A nanobody against a winged helix-turn-helix regulator

The surface this nanobody covers is mostly one helix, with exposed leucine and valine side chains, together with the charged and polar residues on either side of it. It belongs to our target, a winged helix-turn-helix transcriptional regulator from Micromonosporaceae. All structures and outcomes here are computed rather than measured, and real binding may differ.

Target sequence: MSNVIKSVVNIIKLRWSVDILRALAKEPLRYTDLQLVITVSTGRTVYNRSFTEALRRLEDGRLIEHHIGPEGTAFYGLTQVGAELISLLDGLERWGARHPALC

Starting binder: EVQLVESGGGLVQPGGSLRLSCAASGFTISSYGMAWFRQAPGKEREFVAESKSVDSTKYGASVVGRFTMSRDDSKNTVYLQMNSLRAEDTAVYYCAAYRFRRGYGVTTYWGQGTLVTVSS

Co-folded model of the target and the binder:
């Protein structure tokens, strides 16, 4: 397995990582708004420790970053690499849907 | 001015029931997702229930089967019917409203909370 694939797998396997990427694919969000959106979409409490760790790892992996939004407010947003990754993951999910025995 | 006001909290014995209300003013809830959260002393705020529409509700695992959320858009109010209450349900219960803002985040409003105490 290539180095990049191992690195990506190690990041996206963390709890909340894919949920964070999907939420940010819609628009940039502040920490508390992102936490709220993921909570209401999954129906599961998003506890600070695991959420902060997922955010840190995604940011360290350069999949997300801080953006300056309207009124100068800082938001999390996808990097170009993060946006490309979520597109690839959506493709993988479509492929998996065509092959239910693999899931 | 935007306001969410929770009411209906109080002291109840284990196994009992309470009905919470959250009345909204300054905005109409029909275009908002509405949610209930709770926070027990020393704990992080926990998801309880969410309603995007009258037919779309979700519940936290700790309350599913015991709590029922409903909304009445004509009265601009949401409700939380809490049955089979347990000591673990003791918390301040918060109402929240949220809606995506185009291009930069979420509009969120929070109530001040209503205390529910479940004890013998």
């Amino acid at each position: 397995m290539s180095n990049v694939i191992k690195s990506v797998v190690n990041i996206i396997k963390l709890r909340w990582s894919v949920d964070i990427l999907r939420a940010l694919a819609k628009e940039p969000l502040r920490y508390t708004d992102l936490q709220l959106v993921i909570t209401v979409s999954t129906g599961r409490t998003v506890y600070n420790r695991s959420f902060t760790e997922a955010l840190r790892r995604l940011e360290d992996g350069r999949l997300i970053e801080h953006h300056i939004g309207p009124e100068g407010t800082a938001f999390y947003g996808l990097t170009q690499v993060g946006a490309e990754l979520i597109s690839l993951l959506d493709g993988l999910e479509r492929w998996g849907a065509r092959h239910p025995a693999l899931c | 001015e935007v306001q969410l006001v929770e009411s209906g909290g109080g002291l109840v014995q284990p196994g009992g029931s309470l009905r919470l209300s959250c009345a909204a003013s300054g905005f109409t809830i029909s275009s908002y997702g509405m949610a209930w959260f709770r926070q027990a002393p020393g704990k992080e705020r926990e998801f309880v229930a969410e309603s995007k529409s009258v037919d779309s509700t979700k519940y936290g695992a700790s309350v599913v089967g015991r709590f029922t959320m409903s909304r009445d858009d004509s009265k601009n109010t949401v409700y939380l019917q809490m049955n089979s209450l347990r000591a673990e349900d003791t918390a301040v219960y918060y109402c929240a409203a949220y809606r995506f803002r185009r291009g930069y985040g979420v509009t969120t409003y929070w109530g001040q909370g209503t205390l529910v105490t479940v004890s013998s």

Residues are numbered sequentially along each chain, without an antibody numbering scheme. At the outset, the binder's framework residues Phe37 and Phe47 share target Thr39, and its Glu44 hydrogen-bonds to target Asn48. Its CDR2 loop meets the target around Val40, while CDR3 spans target Glu27, Asp33, Leu36 and Val37. Every mutation is in the binder and is made on the current lead, the best design so far, which is initially the starting sequence.

With arginine in place of Lys58, how does the binder compare with the current lead? Prediction: it binds worse. This CDR2 lysine hydrogen-bonds to the backbone of target Val40 and Ser41, and the mutant cannot be placed reliably. Arginine keeps the charge, but its broad, flat tip may fit those carbonyls less well. Lysine stays.

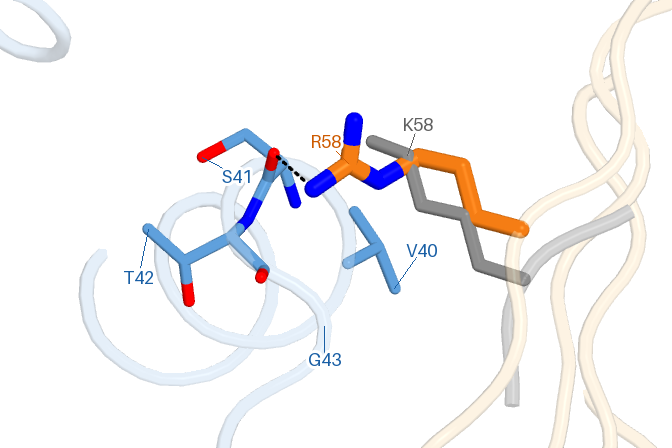
Arginine in place of Lys58 near target Val40, Ser41, Thr42 and Gly43, with the old side chain gray, the new one orange and the target blue. Here and below, any dashes link polar atoms that lie close in one sampled model; the description keeps to bonds found in a majority of the models.

Is isoleucine in place of Phe100 an upgrade? Prediction: no, a large downgrade. In CDR3, Phe100 rests against target Val37, and with isoleucine the binding arrangement becomes uncertain. Both are hydrophobic, so the ring's size or shape may matter among these neighbors. The lead is unchanged.

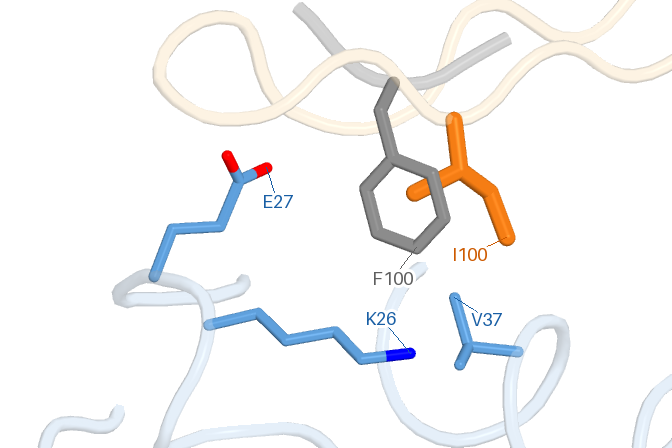
Isoleucine in place of Phe100, with target Lys26, Glu27 and Val37.

In which direction does serine in place of Gly105 push binding? Prediction: sharply downward. The backbone of this CDR3 glycine hydrogen-bonds to target Glu27, while the mutant has no dependable modelled position. A side chain here may crowd the target or disfavor the loop shape that makes the bond, so we keep glycine.

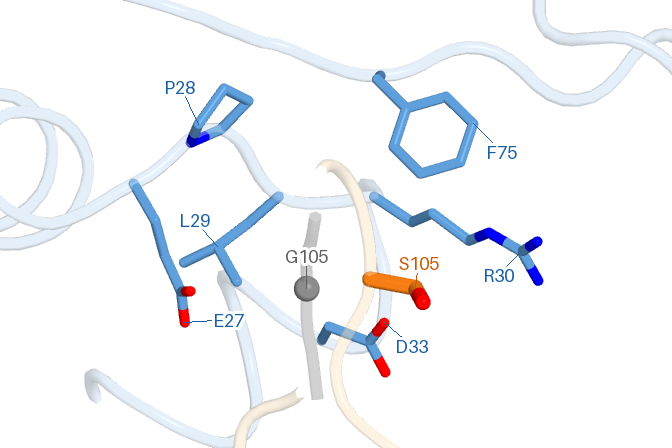
Serine in place of Gly105, with target Glu27, Pro28, Leu29, Arg30, Asp33 and Phe75.

What does alanine in place of Gly105 do to binding? Prediction: it impairs binding severely. The complex is again too uncertain to show whether the backbone bond to target Glu27 survives. Alanine adds only a methyl group, which suggests that serine's trouble lies in having a side chain at all. Glycine remains.

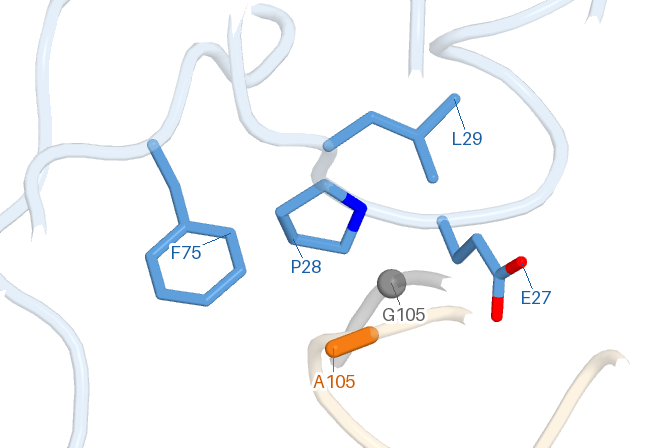
Alanine in place of Gly105, with target Glu27, Pro28, Leu29 and Phe75.

If we put phenylalanine in place of Tyr98 and alanine in place of Gly103, do we lose affinity? Prediction: yes, affinity falls steeply. In the lead's CDR3, Tyr98 lies against target Leu36 and Val40, and the Gly103 backbone hydrogen-bonds to target Glu27. The mutant's contacts are unresolved. The lost hydroxyl, the added methyl or both could be responsible, and neither mutation is kept.

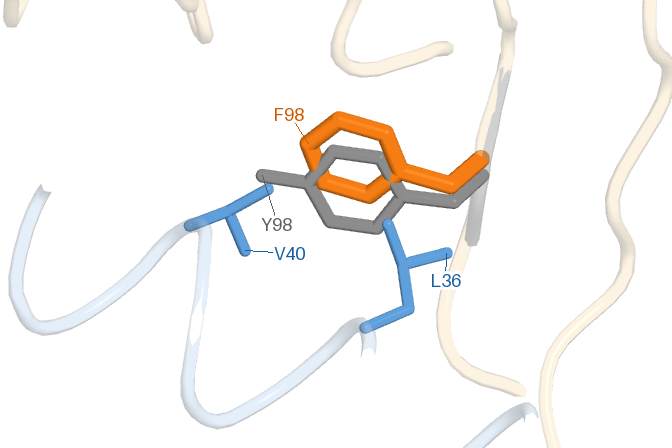
Phenylalanine in place of Tyr98, with target Leu36 and Val40.

What is the impact of arginine in place of Gly105 on binding strength? Prediction: it decreases greatly. Where glycine offers its backbone to target Glu27, arginine yields no trustworthy arrangement and is dropped. A positive charge near a glutamate looks attractive, but small, polar and charged replacements all fare badly, pointing to a need for glycine's compactness or backbone freedom.

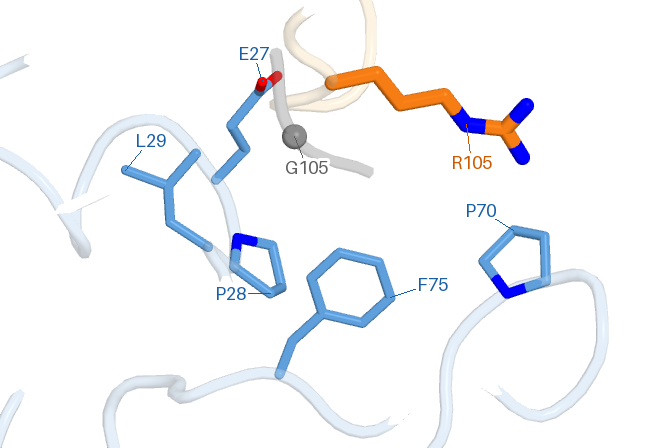
Arginine in place of Gly105, overlaid on the lead's pose, with target Glu27, Pro28, Leu29, Pro70 and Phe75.

With proline in place of Val54, how does the mutant compare with the current lead? Prediction: it binds better. Neither residue makes steady contact with the target, so the contacts do not explain the gain. Proline restricts the backbone and might steady CDR2 in a useful shape. The Pro54 mutant becomes the current lead.

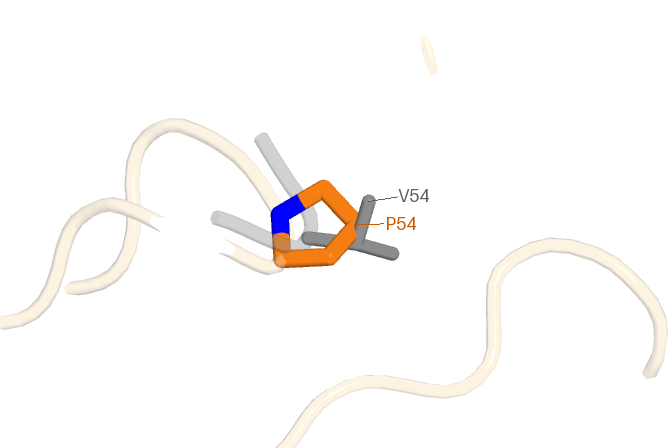
Proline in place of Val54, with no target residue close enough to draw.

Is histidine in place of Arg101 an upgrade? Prediction: no, a substantial downgrade. This CDR3 arginine only grazes target Glu27, and the histidine mutant's placement is unclear. So faint a contact hardly explains the loss, though arginine may support the loop or attract the glutamate from a distance. We retain it.

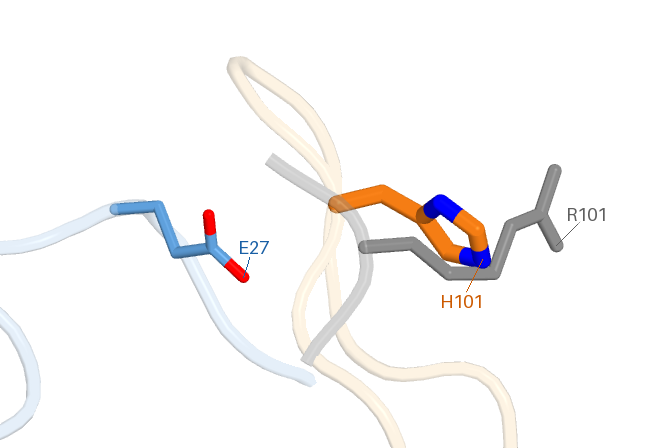
Histidine in place of Arg101, with target Glu27.

In which direction does lysine in place of Thr108 push binding? Prediction: upward. Threonine at this CDR3 position touches target Leu36. Lysine preserves that contact and adds a salt bridge to target Asp33 and a hydrogen bond to target Thr32. Its hydrocarbon stem and charged tip seem well suited to a leucine beside an acid. Lys108 joins Pro54 in the current lead.

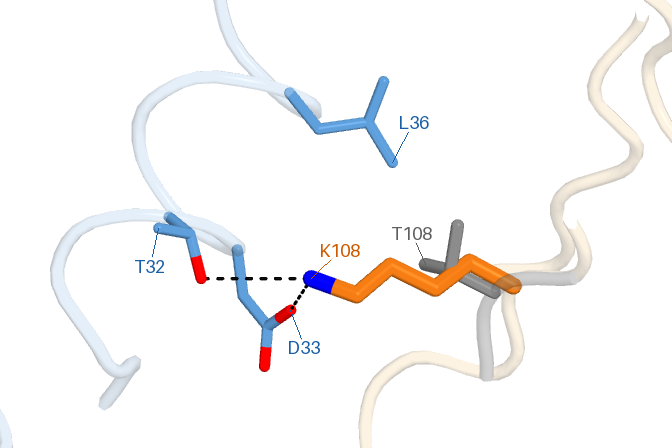
Lysine in place of Thr108, with target Thr32, Asp33 and Leu36.

What does threonine in place of Tyr59 do to binding? Prediction: it leaves binding essentially unchanged. Either residue at this CDR2 position merely brushes target Gly43, so the ring probably contributes little to the interface. The lead keeps tyrosine.

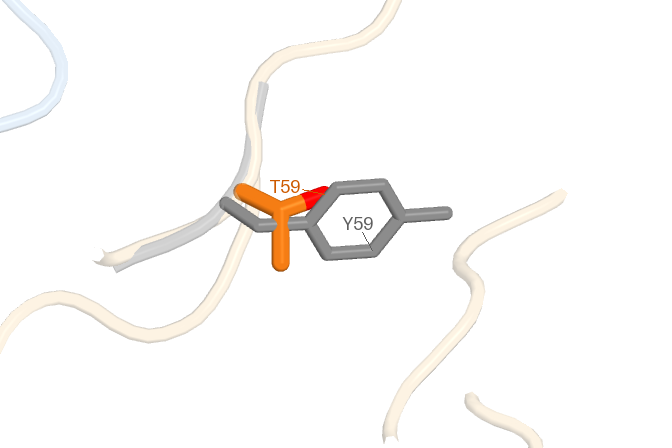
Threonine in place of Tyr59, with no target residue near enough to show.

If we put aspartate in place of Lys108, do we lose affinity? Prediction: yes, affinity falls a long way. Lysine engages target Thr32, Asp33 and Leu36, whereas the mutant cannot be positioned with confidence. Aspartate cannot form the salt bridge and would probably repel target Asp33. Lysine is carried forward.

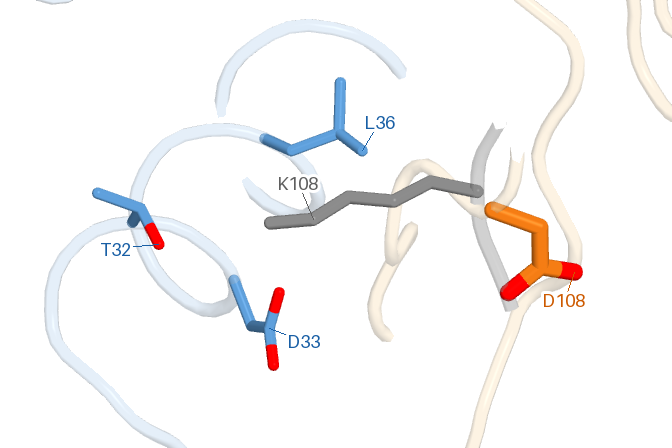
Aspartate in place of Lys108, overlaid on the lead's pose, with target Thr32, Asp33 and Leu36.

What impact does alanine in place of Arg102 have on binding strength? Prediction: it is largely unaffected. Both residues make only glancing contact from CDR3 to target Glu27. Elsewhere, binder Lys58 gains contact with target Gly43, and the backbone of binder Tyr104 gains a hydrogen bond to target Glu27, without a net benefit. The long side chain appears dispensable, but the lead stays as it is.

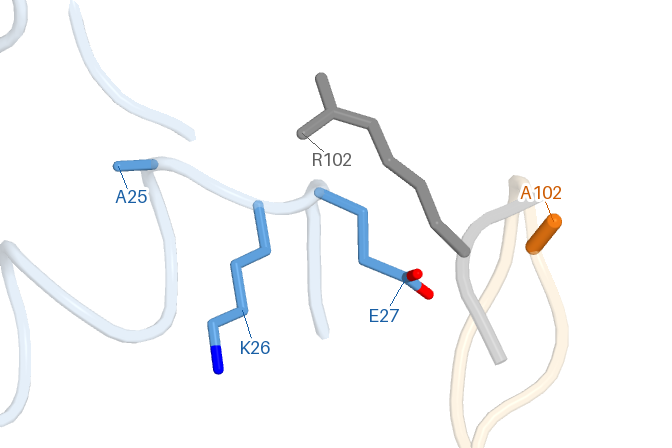
Alanine in place of Arg102, with target Ala25, Lys26 and Glu27.

With isoleucine in place of both Tyr98 and Phe100, how does the binder compare with the current lead? Prediction: it binds better. In the present lead Tyr98 leans on target Val40, whereas Ile98 meets target Leu36, and Ile100 retains the contact with target Val37. The gain comes even though binder Phe47 stops packing against target Thr45 and binder Lys108 loses its hydrogen bond to target Thr32.

Recall that Ile100 alone is strongly disfavored in the starting design. The two branched side chains may fit the helix well together, but the background now also includes Pro54 and Lys108, and we cannot credit either isoleucine separately. Both enter the current lead.

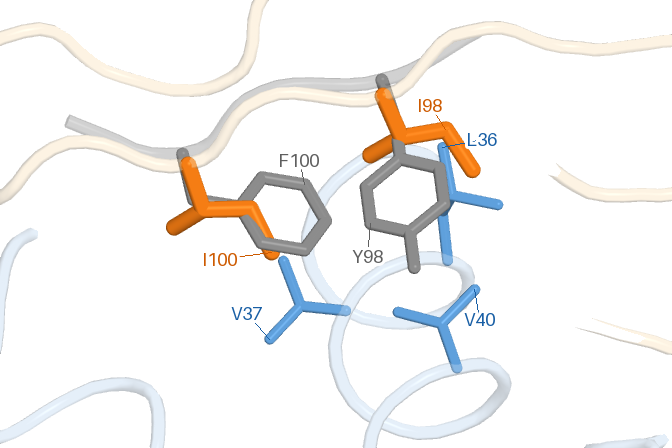
Isoleucine in place of both Tyr98 and Phe100, with target Leu36, Val37 and Val40.

Is phenylalanine in place of Tyr104 an upgrade? Prediction: no, more of a sidegrade. With or without its hydroxyl, this CDR3 residue only skims target Glu27, suggesting that the group does little for the interface. Tyrosine stays.

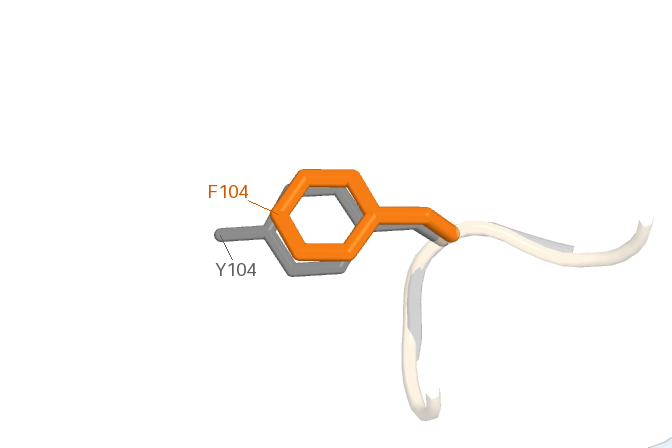
Phenylalanine in place of Tyr104, with no target residue close enough to draw.

In which direction does leucine in place of Glu50 push binding? Prediction: nowhere much; it stays put. Both side chains reach from CDR2 to target Val40. Binder Phe47 gains contacts with target Arg44 and Thr45, and binder Ile98 with target Val40, but binder Lys58 loses its hydrogen bond to that valine's backbone. These changes may offset one another, and the lead keeps glutamate.

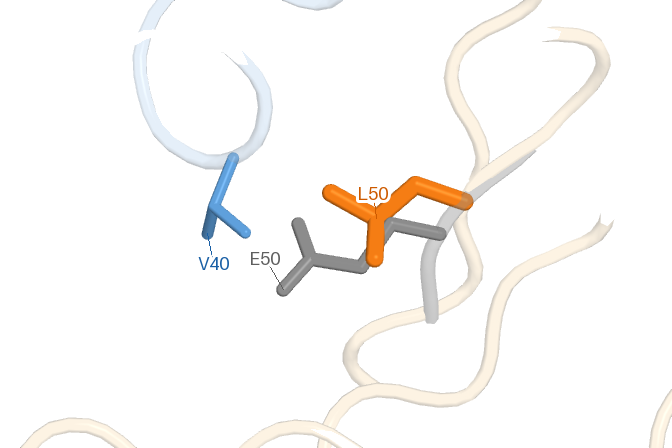
Leucine in place of Glu50, with target Val40.

What does tyrosine in place of Arg102 do to binding? Prediction: it leaves binding about the same. In the current lead, Arg102 lies against target Lys26. Tyrosine maintains that contact and adds a hydrogen bond to the lysine, which may do little more than replace a bond to water. The mutation is not adopted.

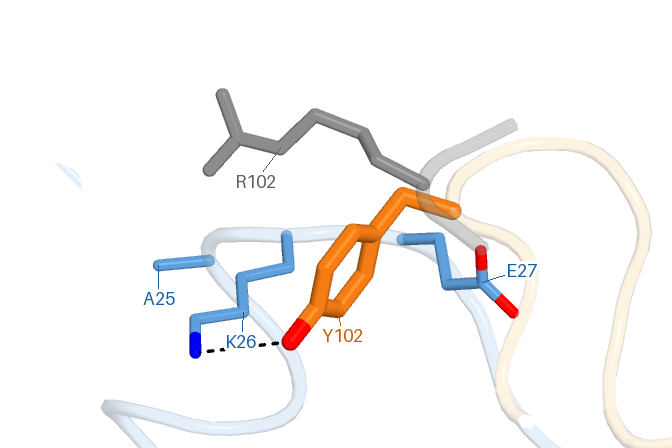
Tyrosine in place of Arg102, with target Ala25, Lys26 and Glu27.

If we put methionine in place of Glu50, do we lose affinity? Prediction: no, affinity is roughly kept. Methionine sits against target Val40 as glutamate does, while binder Lys58 again loses its bond to that residue's backbone. A nonpolar stretch of side chain, which even glutamate has, seems sufficient here. Glu50 remains.

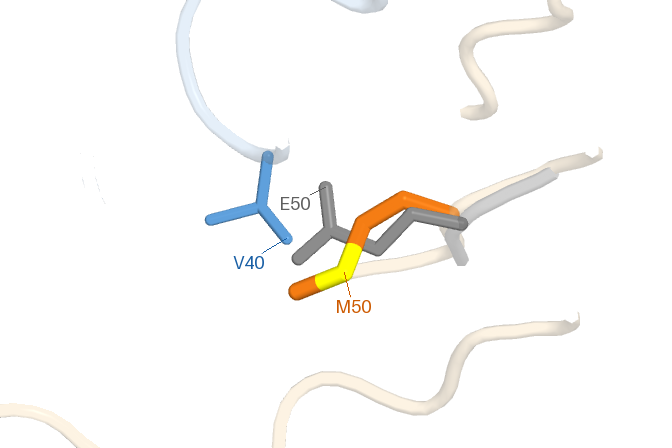
Methionine in place of Glu50, with target Val40.

What is the impact of lysine in place of Ile98 on binding strength? Prediction: it decreases drastically. Isoleucine nestles against target Leu36, while the mutant finds no convincing fit. Lysine would probably bury a charge against the helix's hydrophobic face without a partner, so isoleucine stays.

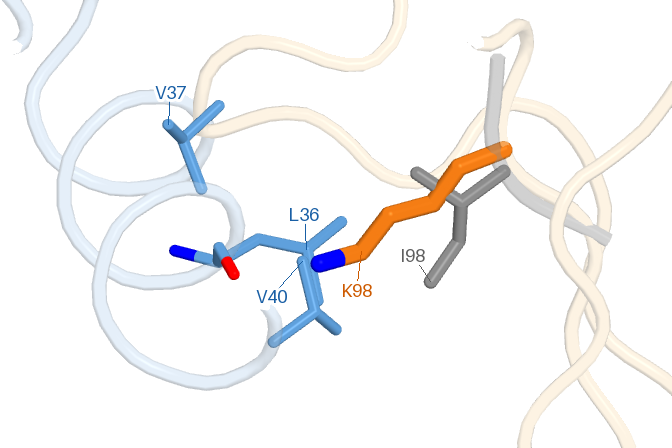
Lysine in place of Ile98, overlaid on the lead's pose, with target Leu36, Val37 and Val40.

The best design overall has proline in place of Val54, isoleucine in place of both Tyr98 and Phe100, and lysine in place of Thr108. Its interface is modelled with confidence, and it is predicted to bind far better than the starting design.

Final binder: EVQLVESGGGLVQPGGSLRLSCAASGFTISSYGMAWFRQAPGKEREFVAESKSPDSTKYGASVVGRFTMSRDDSKNTVYLQMNSLRAEDTAVYYCAAIRIRRGYGVTKYWGQGTLVTVSS

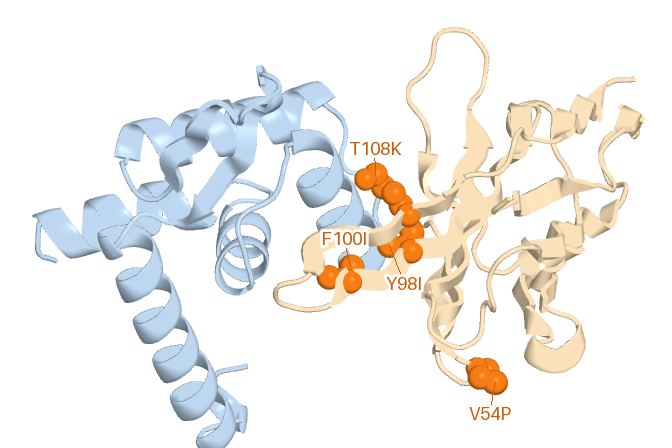
The final complex, with the target pale blue, the binder pale orange and the side chains that differ from the start as orange spheres.

So what does this target want from a binder? The predictions favor hydrophobic cover for target Leu36 and Val37, supplied here by binder Ile98 and Ile100 as a pair, and a long, positive side chain at binder position 108 to reach target Asp33. They favor glycine at binder position 105, whose backbone joins that of Gly103 in bonding to target Glu27, lysine at 58 for the backbone of target Val40 and Ser41, and proline at 54, away from the contact surface. Binder Phe37, Phe47 and Glu44 complete the modelled interface, the rings against target Thr39 and its neighbors and the glutamate against target Tyr47 and Asn48, though no mutant tests them.

The predictions tolerate the replacements tried at binder positions 50, 59, 102 and 104, without rewarding them. They disfavor a side chain at 105, an acid at 108, lysine at 98, arginine at 58, histidine at 101, and Phe98 combined with Ala103. They also disfavor Ile100 as a lone change to the starting design, so a side chain is best judged together with its neighbors.